# An antibody Fv against acyl carrier protein

The target is an acyl carrier protein from Myxococcota, a member of the family that shuttles growing acyl chains between enzymes. The site is mostly helical, with hydrophobic side chains beside acidic ones.

Target sequence: MNREQIYNDVRTMMTETFELEPERVTLEARLYEDLELDSIDALDMVVKLQELIHRRVEERELRALRTVSDVVEMVAGTFARPAE

Starting Fv: VH: QVQLPESGPRLVKPSETLSLTCSVSGESISASRYLWTWIRQHPGKGLEWIGNILYVGLAFYSPSLKTRLTISIDTSKNQFYLRLNSATAADTAVYYCARAHITRLPGGPRRIAMDVWGQGTTVTVSS VL: DIVMTQSPLSLPVTPGEPASISCRSSQSLLSRNGKNRLDWYLQKPGQSPQLLIYLGSLLASGVPDRFSGSGSGTYFTLKISRVEAEDVGVYYCMQHRGTHYTFGQGTKVEIK

Predicted starting complex, target first:
Amino acid sequence: MNREQIYNDVRTMMTETFELEPERVTLEARLYEDLELDSIDALDMVVKLQELIHRRVEERELRALRTVSDVVEMVAGTFARPAE
Amino acid sequence: QVQLPESGPRLVKPSETLSLTCSVSGESISASRYLWTWIRQHPGKGLEWIGNILYVGLAFYSPSLKTRLTISIDTSKNQFYLRLNSATAADTAVYYCARAHITRLPGGPRRIAMDVWGQGTTVTVSS
Amino acid sequence: DIVMTQSPLSLPVTPGEPASISCRSSQSLLSRNGKNRLDWYLQKPGQSPQLLIYLGSLLASGVPDRFSGSGSGTYFTLKISRVEAEDVGVYYCMQHRGTHYTFGQGTKVEIK
Repeated sequence: MNREQIYNDVRTMMTETFELEPERVTLEARLYEDLELDSIDALDMVVKLQELIHRRVEERELRALRTVSDVVEMVAGTFARPAE
Repeated sequence: QVQLPESGPRLVKPSETLSLTCSVSGESISASRYLWTWIRQHPGKGLEWIGNILYVGLAFYSPSLKTRLTISIDTSKNQFYLRLNSATAADTAVYYCARAHITRLPGGPRRIAMDVWGQGTTVTVSS
Repeated sequence: DIVMTQSPLSLPVTPGEPASISCRSSQSLLSRNGKNRLDWYLQKPGQSPQLLIYLGSLLASGVPDRFSGSGSGTYFTLKISRVEAEDVGVYYCMQHRGTHYTFGQGTKVEIK
């Protein structure tokens, strides 16, 4: 439930799903500009993220995801308190 | 089988919003293997990608249209939509909706193909 | 963003002869996985576009082997080894390297 564990889980998911070097998956990394995810990767990310949090992800949550840190915060909000 | 008819007003006045609906029949719009796509073709010109949307509502837009453009999806109606604000004569075109199908080859790369297209609807922007 | 430039824009052909269309991008279309994010589509008269070549060089299912694609990075070529009457239409290259897609202007292939 802590942020460090959540970051490690997110980084592992992204590294495995997108074949990224773990060093590239920093909290500051921008999903599309720095990690170079495309529209196909965005769809895979939605699927993998929903598997990680065991619920559907809402549209407004997805639009707010710009960096790895944003993904970590969305996951953290799911386990600590629901996001709006 | 799968069909993607476009519908909406064929004449739009300048400064008004151009609004179109793509109705998906023969399959569920919620399938995770697809990007739902809008493309247009100006008179006598080539194809222009407008944008696409995932079934969960995440959309990607052409940079030239982004400030005026909204693409949305309603999975309960099996439809997705195009809204283009502040229409001008330059928006006169045939508008297509299309299904972009993402497939994985065995042991190979993922690919995307716009494999189902609507028949197109002509929208004229004039006073 | 990425500009796609096709050449020629009009290509009159004689059946049985070869044809070649080029496509140049303003940025490299290689993805992080080493795949060229460049596809070729054909829009035959009165029809919706259909995929011919994906990822620069791979033939789509059902496409005759007289079609081929080559190139990498910023320059790509579609070739027809022997043009048939059914090959007329407008050919488009399309890039999908990121989240924004771009078509080339199109190349109209028609019988002389």

Binder residues are marked HC (heavy chain) or LC (light chain), and numbering runs sequentially along each chain. Every structure and outcome here is computed, and none is measured.

At the start, HC CDR2 covers target A42, L43, V46 and L62, HC CDR3 meets target I40, and binder arginines pair with target D38, D41 and D44. Each mutant is made from the best design so far, called the parent sequence, and compared with it.

## HC I102M and LC G98R

Should you expect these mutations to boost binding? No, expect a decline.

HC M102 keeps target I40 and adds L43, while LC residue 98 only grazes the target before and after. Despite gains elsewhere, LC R32 loses its salt bridge to target D41 and its hydrogen bonds to the backbone of target F18 and E36, which may be the greater cost.

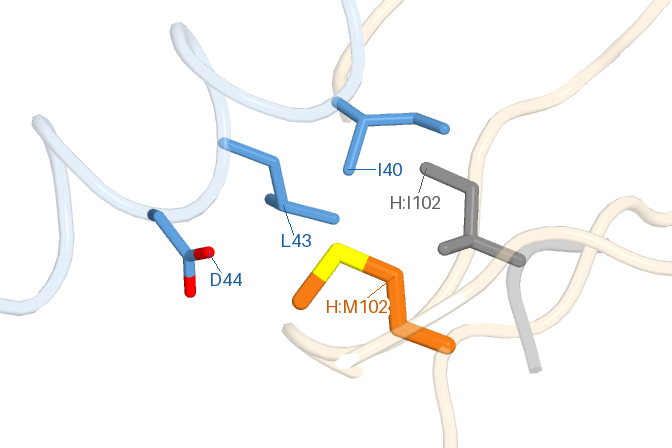
HC I102M is shown with the old side chain gray, the new one orange, and target I40, L43 and D44 blue. The close-ups each come from a single predicted structure, whose polar contacts are dashed; the text counts only contacts that most of the models share.

## HC G57L and HC I102F

Does this mutant hold the target more tightly? Seemingly not; its predicted grip stays similar.

HC F102 extends from target I40 to L43, and HC L57, like the glycine, only skims the surface. The extra hydrophobic bulk brings no evident benefit.

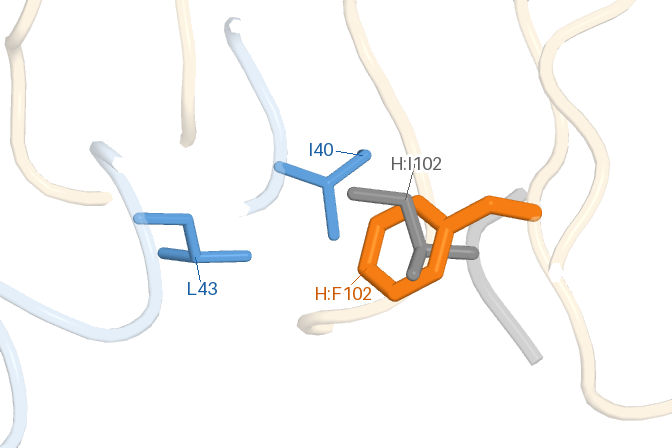
HC I102F is shown with target I40 and L43.

## HC G57K, LC R97Y and LC T99M

Is this mutant worse at binding than the parent sequence? Yes, it is predicted to be worse.

HC K57 now rests on target E59, LC M99 adds target S39 to Y32 and D38, and LC residue 97 stays unengaged. However, HC Y55 leaves target L43, and HC F60 leaves target Y32 and A42. The lost aromatic packing may outweigh the gains.

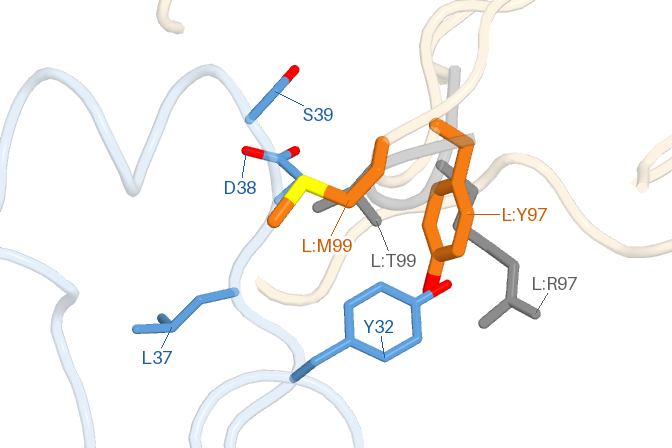
LC T99M and LC R97Y appear with target Y32, L37, D38 and S39.

## HC S32K and HC L58Y

Would you expect this pair to loosen the binder's hold? No, the modelled hold is about the same.

HC Y58 keeps target L62, trades R63 for A42, and hydrogen-bonds to target Y32, apparently an even exchange. HC residue 32 merely brushes target L43 either way.

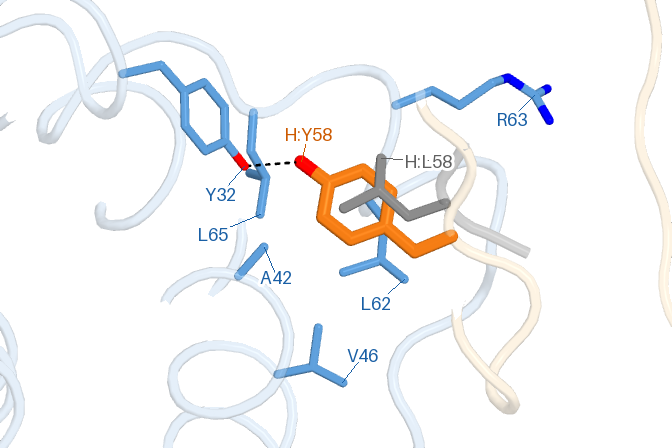
HC L58Y sits among target Y32, A42, V46, L62, R63 and L65.

## HC R110H, HC D115N and LC T99V

Is this version a better binder than the parent sequence? No, it is predicted to be a poorer one.

Shorter and mostly neutral, HC H110 stays on target I40 but replaces salt bridges to target D41 and D44 with a hydrogen bond to D41. LC V99 lacks threonine's hydroxyl and its close fit against target Y32 and D38. HC residue 115 has no stable contact either way. The effects cannot be separated here.

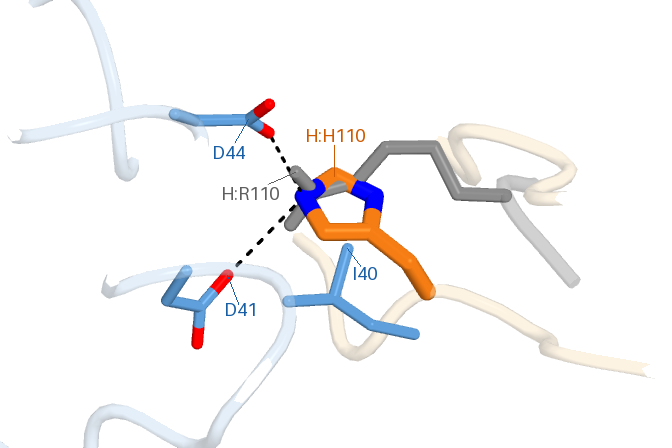
HC R110H is shown with target I40, D41 and D44.

## HC Y55R, HC G57P and HC I112Q

Should you expect stronger binding from this set? No, a decline is predicted.

HC R55 gives up the tyrosine's contact with target L43, while HC P57 settles against target E59. HC Q112 still meets target I40, but a polar amide is probably a poorer partner for that hydrocarbon side chain.

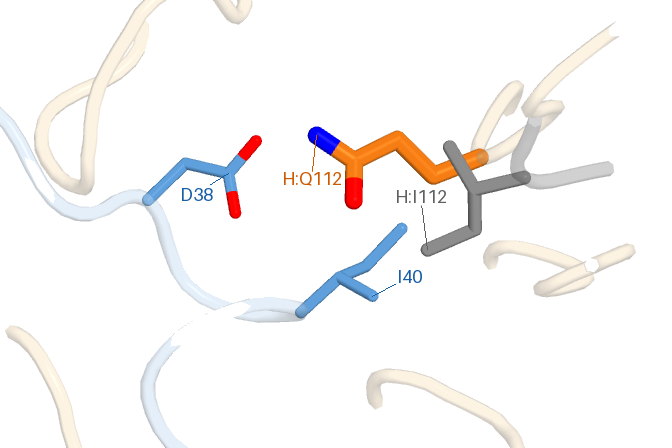
HC I112Q appears with target D38 and I40.

## HC N52H, HC V56H and LC T99F

Does this mutant grip more firmly? Seemingly not; its computed grip loosens.

The binder shifts on the target. HC H56 exchanges packing against target V46 and L62 for a backbone hydrogen bond with target R56, and HC H52 loses a faint touch on target S39. LC F99 keeps target Y32 but leaves D38 for A42, L62 and R63. These larger rings may not fit the original arrangement.

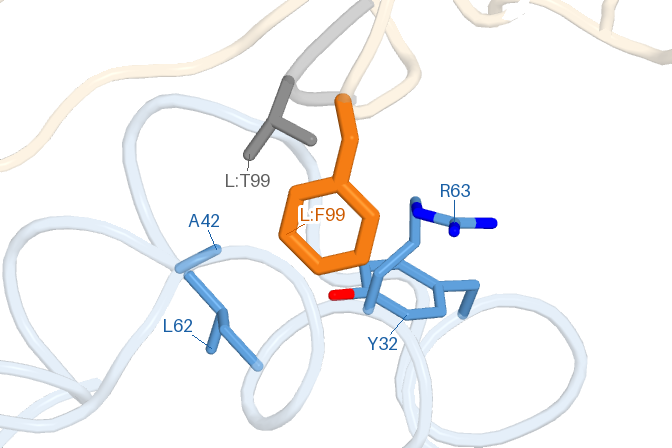
LC T99F is shown with target Y32, A42, L62 and R63, with the old binder overlaid on the new pose.

## HC L54F, HC G108P and LC Y101F

Does this mutant bind worse than the parent sequence? No, it is predicted to bind better, and it becomes the parent sequence.

HC F54 keeps target L43 and trades A42 for S39. HC P108 makes no lasting contact, and LC F101 still only grazes target S39. HC L58 gains target A42 and HC R104 gains target L43, while HC Y55 and HC V56 lose some packing. The HC F54 ring may cover the helix better, or proline may stiffen its loop, but no mutation is isolated.

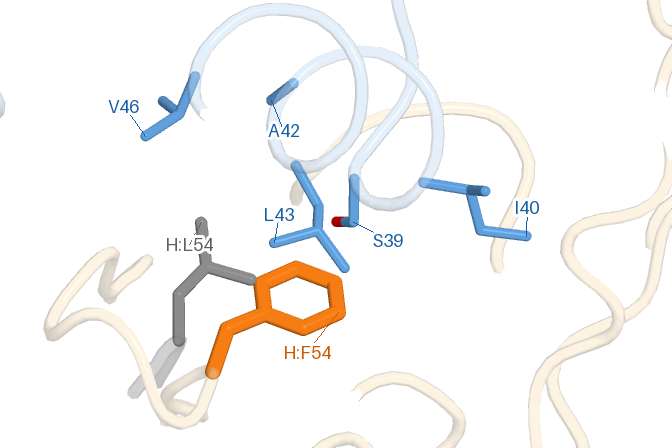
HC L54F sits among target S39, I40, A42, L43 and V46.

## HC L35M, HC R111V and LC R97E

Would you expect these mutations to weaken the hold? Yes, the predicted hold loosens greatly.

The binder moves, bringing HC M35 onto target L43 and pulling HC L58 off target A42 and L62. HC V111 loses a light touch on target I40, as does LC E97 on target E36 and D38. Replacing positive charge with negative near those acids plausibly causes repulsion.

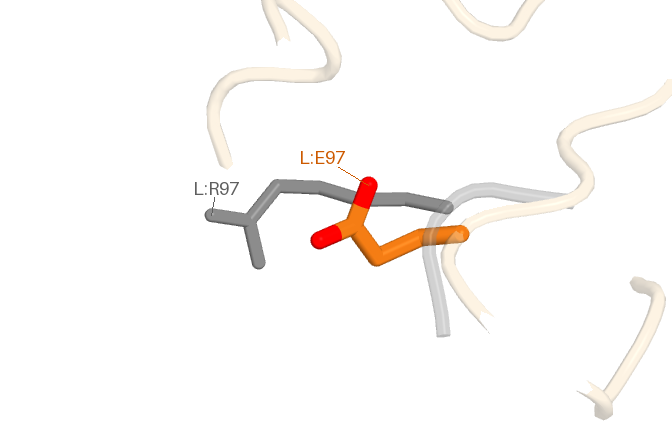
LC R97E is shown with the old binder overlaid on the new pose and no target residue near enough to draw.

## HC I112L and LC R37K

Is this a better binder than the parent sequence? Yes, it is predicted to be better, and both mutations carry forward.

HC L112 lies against target I40 as isoleucine does. LC K37 loses the salt bridge to target D38 in this model, and HC R104 leaves target L43. Leucine's shape may fit better, but the contacts do not explain the gain.

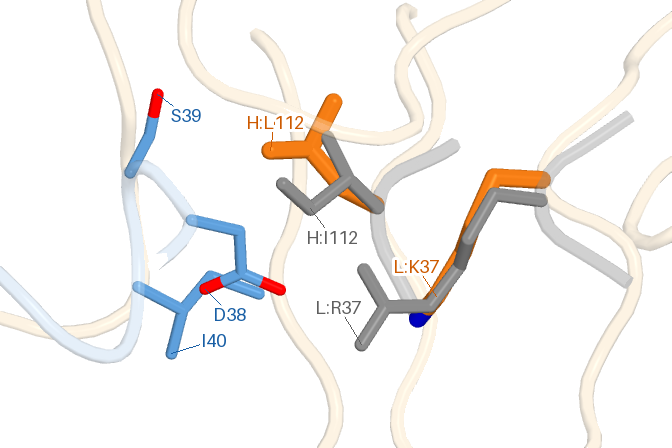
HC I112L and LC R37K appear with target D38, S39 and I40.

## HC L35M

Should you expect this mutation alone to boost binding? Yes, a boost is predicted, and it joins the parent sequence.

Like the leucine, HC M35 only brushes target S39, but HC V56 now packs against target L43 and V46. Flexible methionine may help neighbouring side chains settle. The earlier decline with HC L35M therefore probably reflects its companion mutations or the different background.

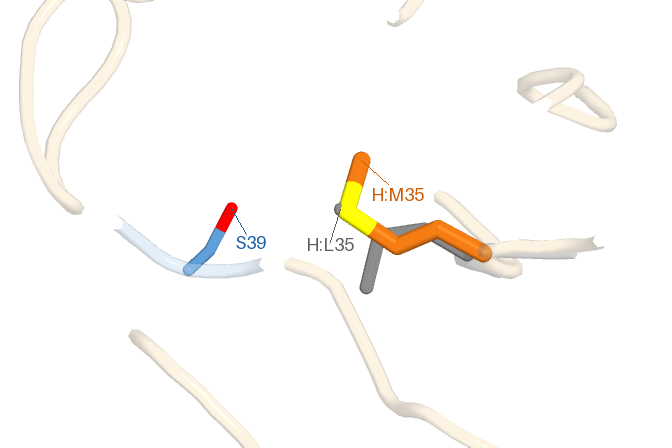
HC L35M is shown with target S39.

## HC R110H and LC G56V

Does this mutant hold on more tightly? Seemingly not; the modelled grip is similar.

HC H110 loses the salt bridges to target D41 and D44 and scarcely reaches target I40. LC residue 56 stays off the interface. The contacts do not explain why so little changes.

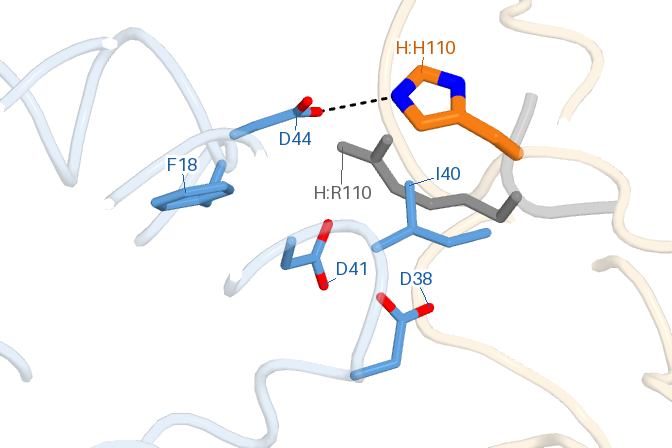
HC R110H appears with target F18, D38, I40, D41 and D44.

## HC L58M, HC L112M and LC R97H

Is this mutant a worse binder than the parent sequence? Yes, its predicted binding is weaker.

HC M58 adds target V46 to A42 and L62, and HC M112 stays on target I40. LC H97 loses the salt bridge to target E36 that the arginine makes in the current parent sequence. With packing preserved, that loss is a plausible cause.

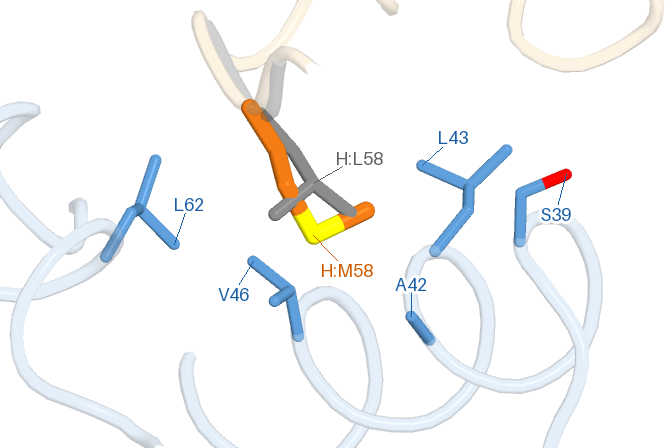
HC L58M sits among target S39, A42, L43, V46 and L62.

## HC F60W and HC R104E

Would you expect this pair to loosen the hold? Yes, the computed hold is far weaker.

HC W60 keeps target Y32 but loses S39 and A42, suggesting that the larger ring fits poorly. HC E104 forfeits a salt bridge to target D44 and may be repelled by it. Either mutation could dominate.

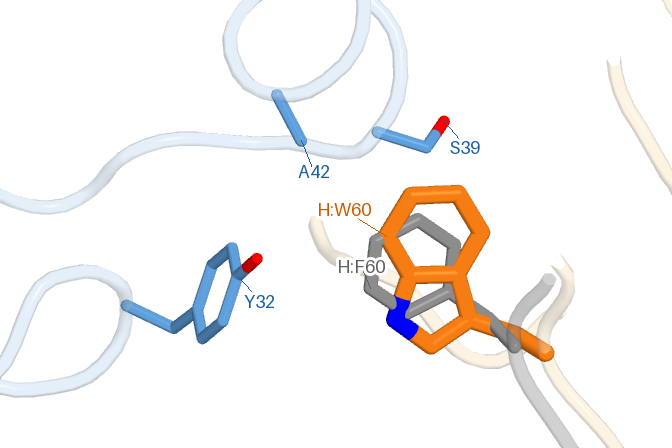
HC F60W is shown with target Y32, S39 and A42.

## HC R110H

Does this mutation alone make a better binder than the parent sequence? No, they are predicted to be on par.

Again the salt bridges to target D41 and D44 vanish, and contact with target I40 fades. These bridges seem to add little in this background, perhaps because pairing charges costs them favorable contact with water.

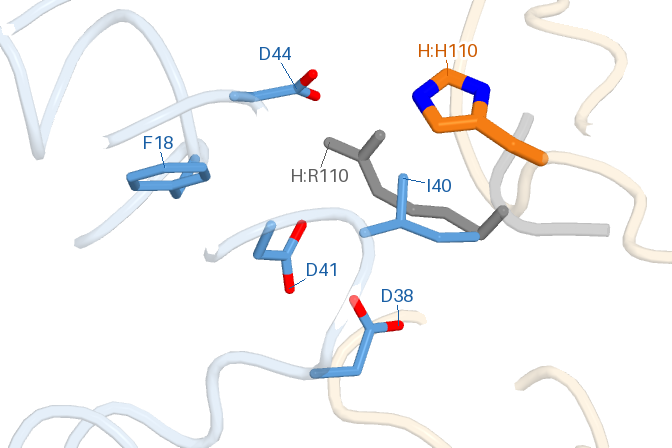
HC R110H is drawn with target F18, D38, I40, D41 and D44.

## LC N33K

Should you expect a lysine here to improve binding? No, expect little change.

LC K33 forms a salt bridge with target E19, where asparagine has no stable contact. A charge pair at the rim may be too exposed to water to help.

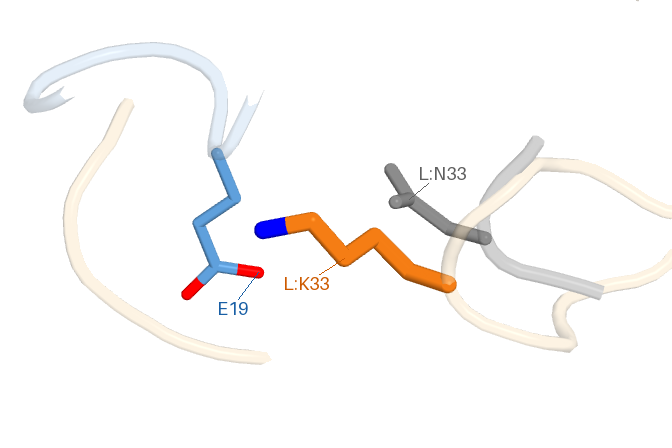
LC N33K appears with target E19.

## HC V56I

Does isoleucine give a tighter grip? Seemingly not; the predicted grip is much the same.

Both side chains lie against target L43 and V46. HC L58 gains target L43 and HC L105 gains target D44, while HC R110 leaves target I40, so the changes may cancel.

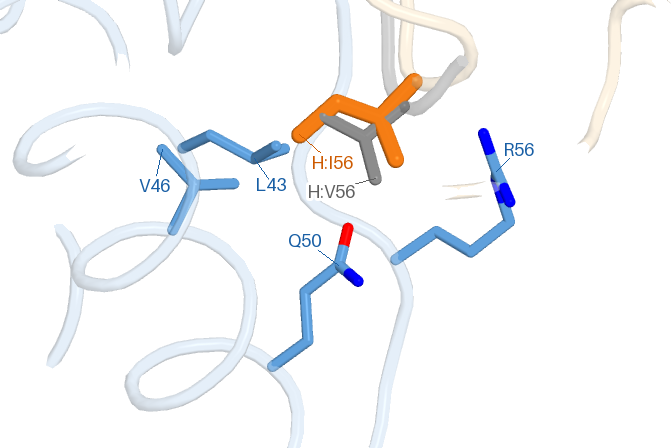
HC V56I is shown with target L43, V46, Q50 and R56.

## HC R111N

Is this mutant worse at binding than the parent sequence? No, it is predicted to be equivalent.

Arginine and asparagine each only skim target I40, which suggests that this side chain contributes little.

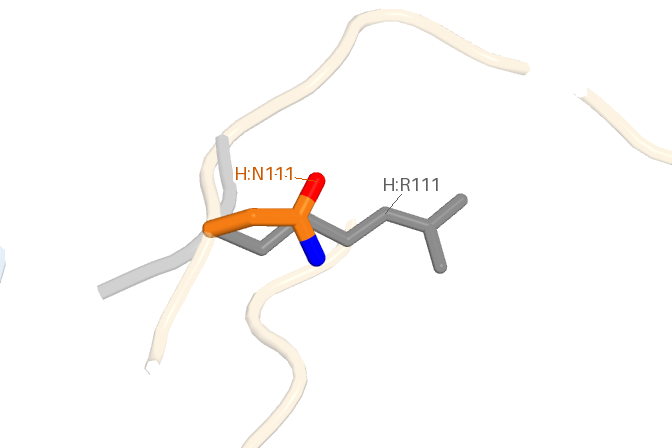
HC R111N is shown with no target residue near enough to draw.

## The resulting design

The best design overall carries HC L35M, HC L54F, HC G108P, HC I112L, LC R37K and LC Y101F. It is predicted to bind far better than the start, and its interface is modelled with confidence. Only HC L35M is shown to help by itself.

Final sequence: VH: QVQLPESGPRLVKPSETLSLTCSVSGESISASRYMWTWIRQHPGKGLEWIGNIFYVGLAFYSPSLKTRLTISIDTSKNQFYLRLNSATAADTAVYYCARAHITRLPGPPRRLAMDVWGQGTTVTVSS VL: DIVMTQSPLSLPVTPGEPASISCRSSQSLLSRNGKNKLDWYLQKPGQSPQLLIYLGSLLASGVPDRFSGSGSGTYFTLKISRVEAEDVGVYYCMQHRGTHFTFGQGTKVEIK

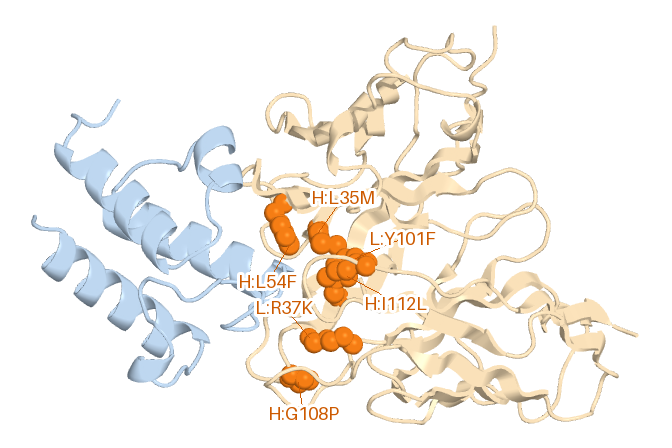
The final complex has the target in pale blue and the binder in pale orange, with side chains that differ from the start as orange spheres.

## What this target wants from a binder

The predictions favor a hydrophobic centre of well-fitted side chains. Aromatic HC F54 covers target S39 and L43, and HC F60 covers target Y32, S39 and A42. Aliphatic HC V56 and HC L58 span target A42, L43, V46 and L62, while HC I102 and HC L112 meet target I40. Methionine at HC 35 appears to help indirectly, and small, polar LC T99 fits against target Y32, D38 and S39.

Around this centre, the predictions favor positive charge facing the acids. HC R104 pairs with target D44, LC R97 with target E36, LC R32 with target D41, and, in the final model, LC K37 with target D38. Not every bridge matters, since HC R110 tolerates histidine and reaching target E19 adds no clear benefit.

The changes to avoid, all inferred from combined mutations, are acids at HC 104 or LC 97, tryptophan at HC 60, polar residues at HC 56 or HC 112, and replacement of LC R97 or LC T99. Extra bulk or extra contacts do not reliably improve predicted binding.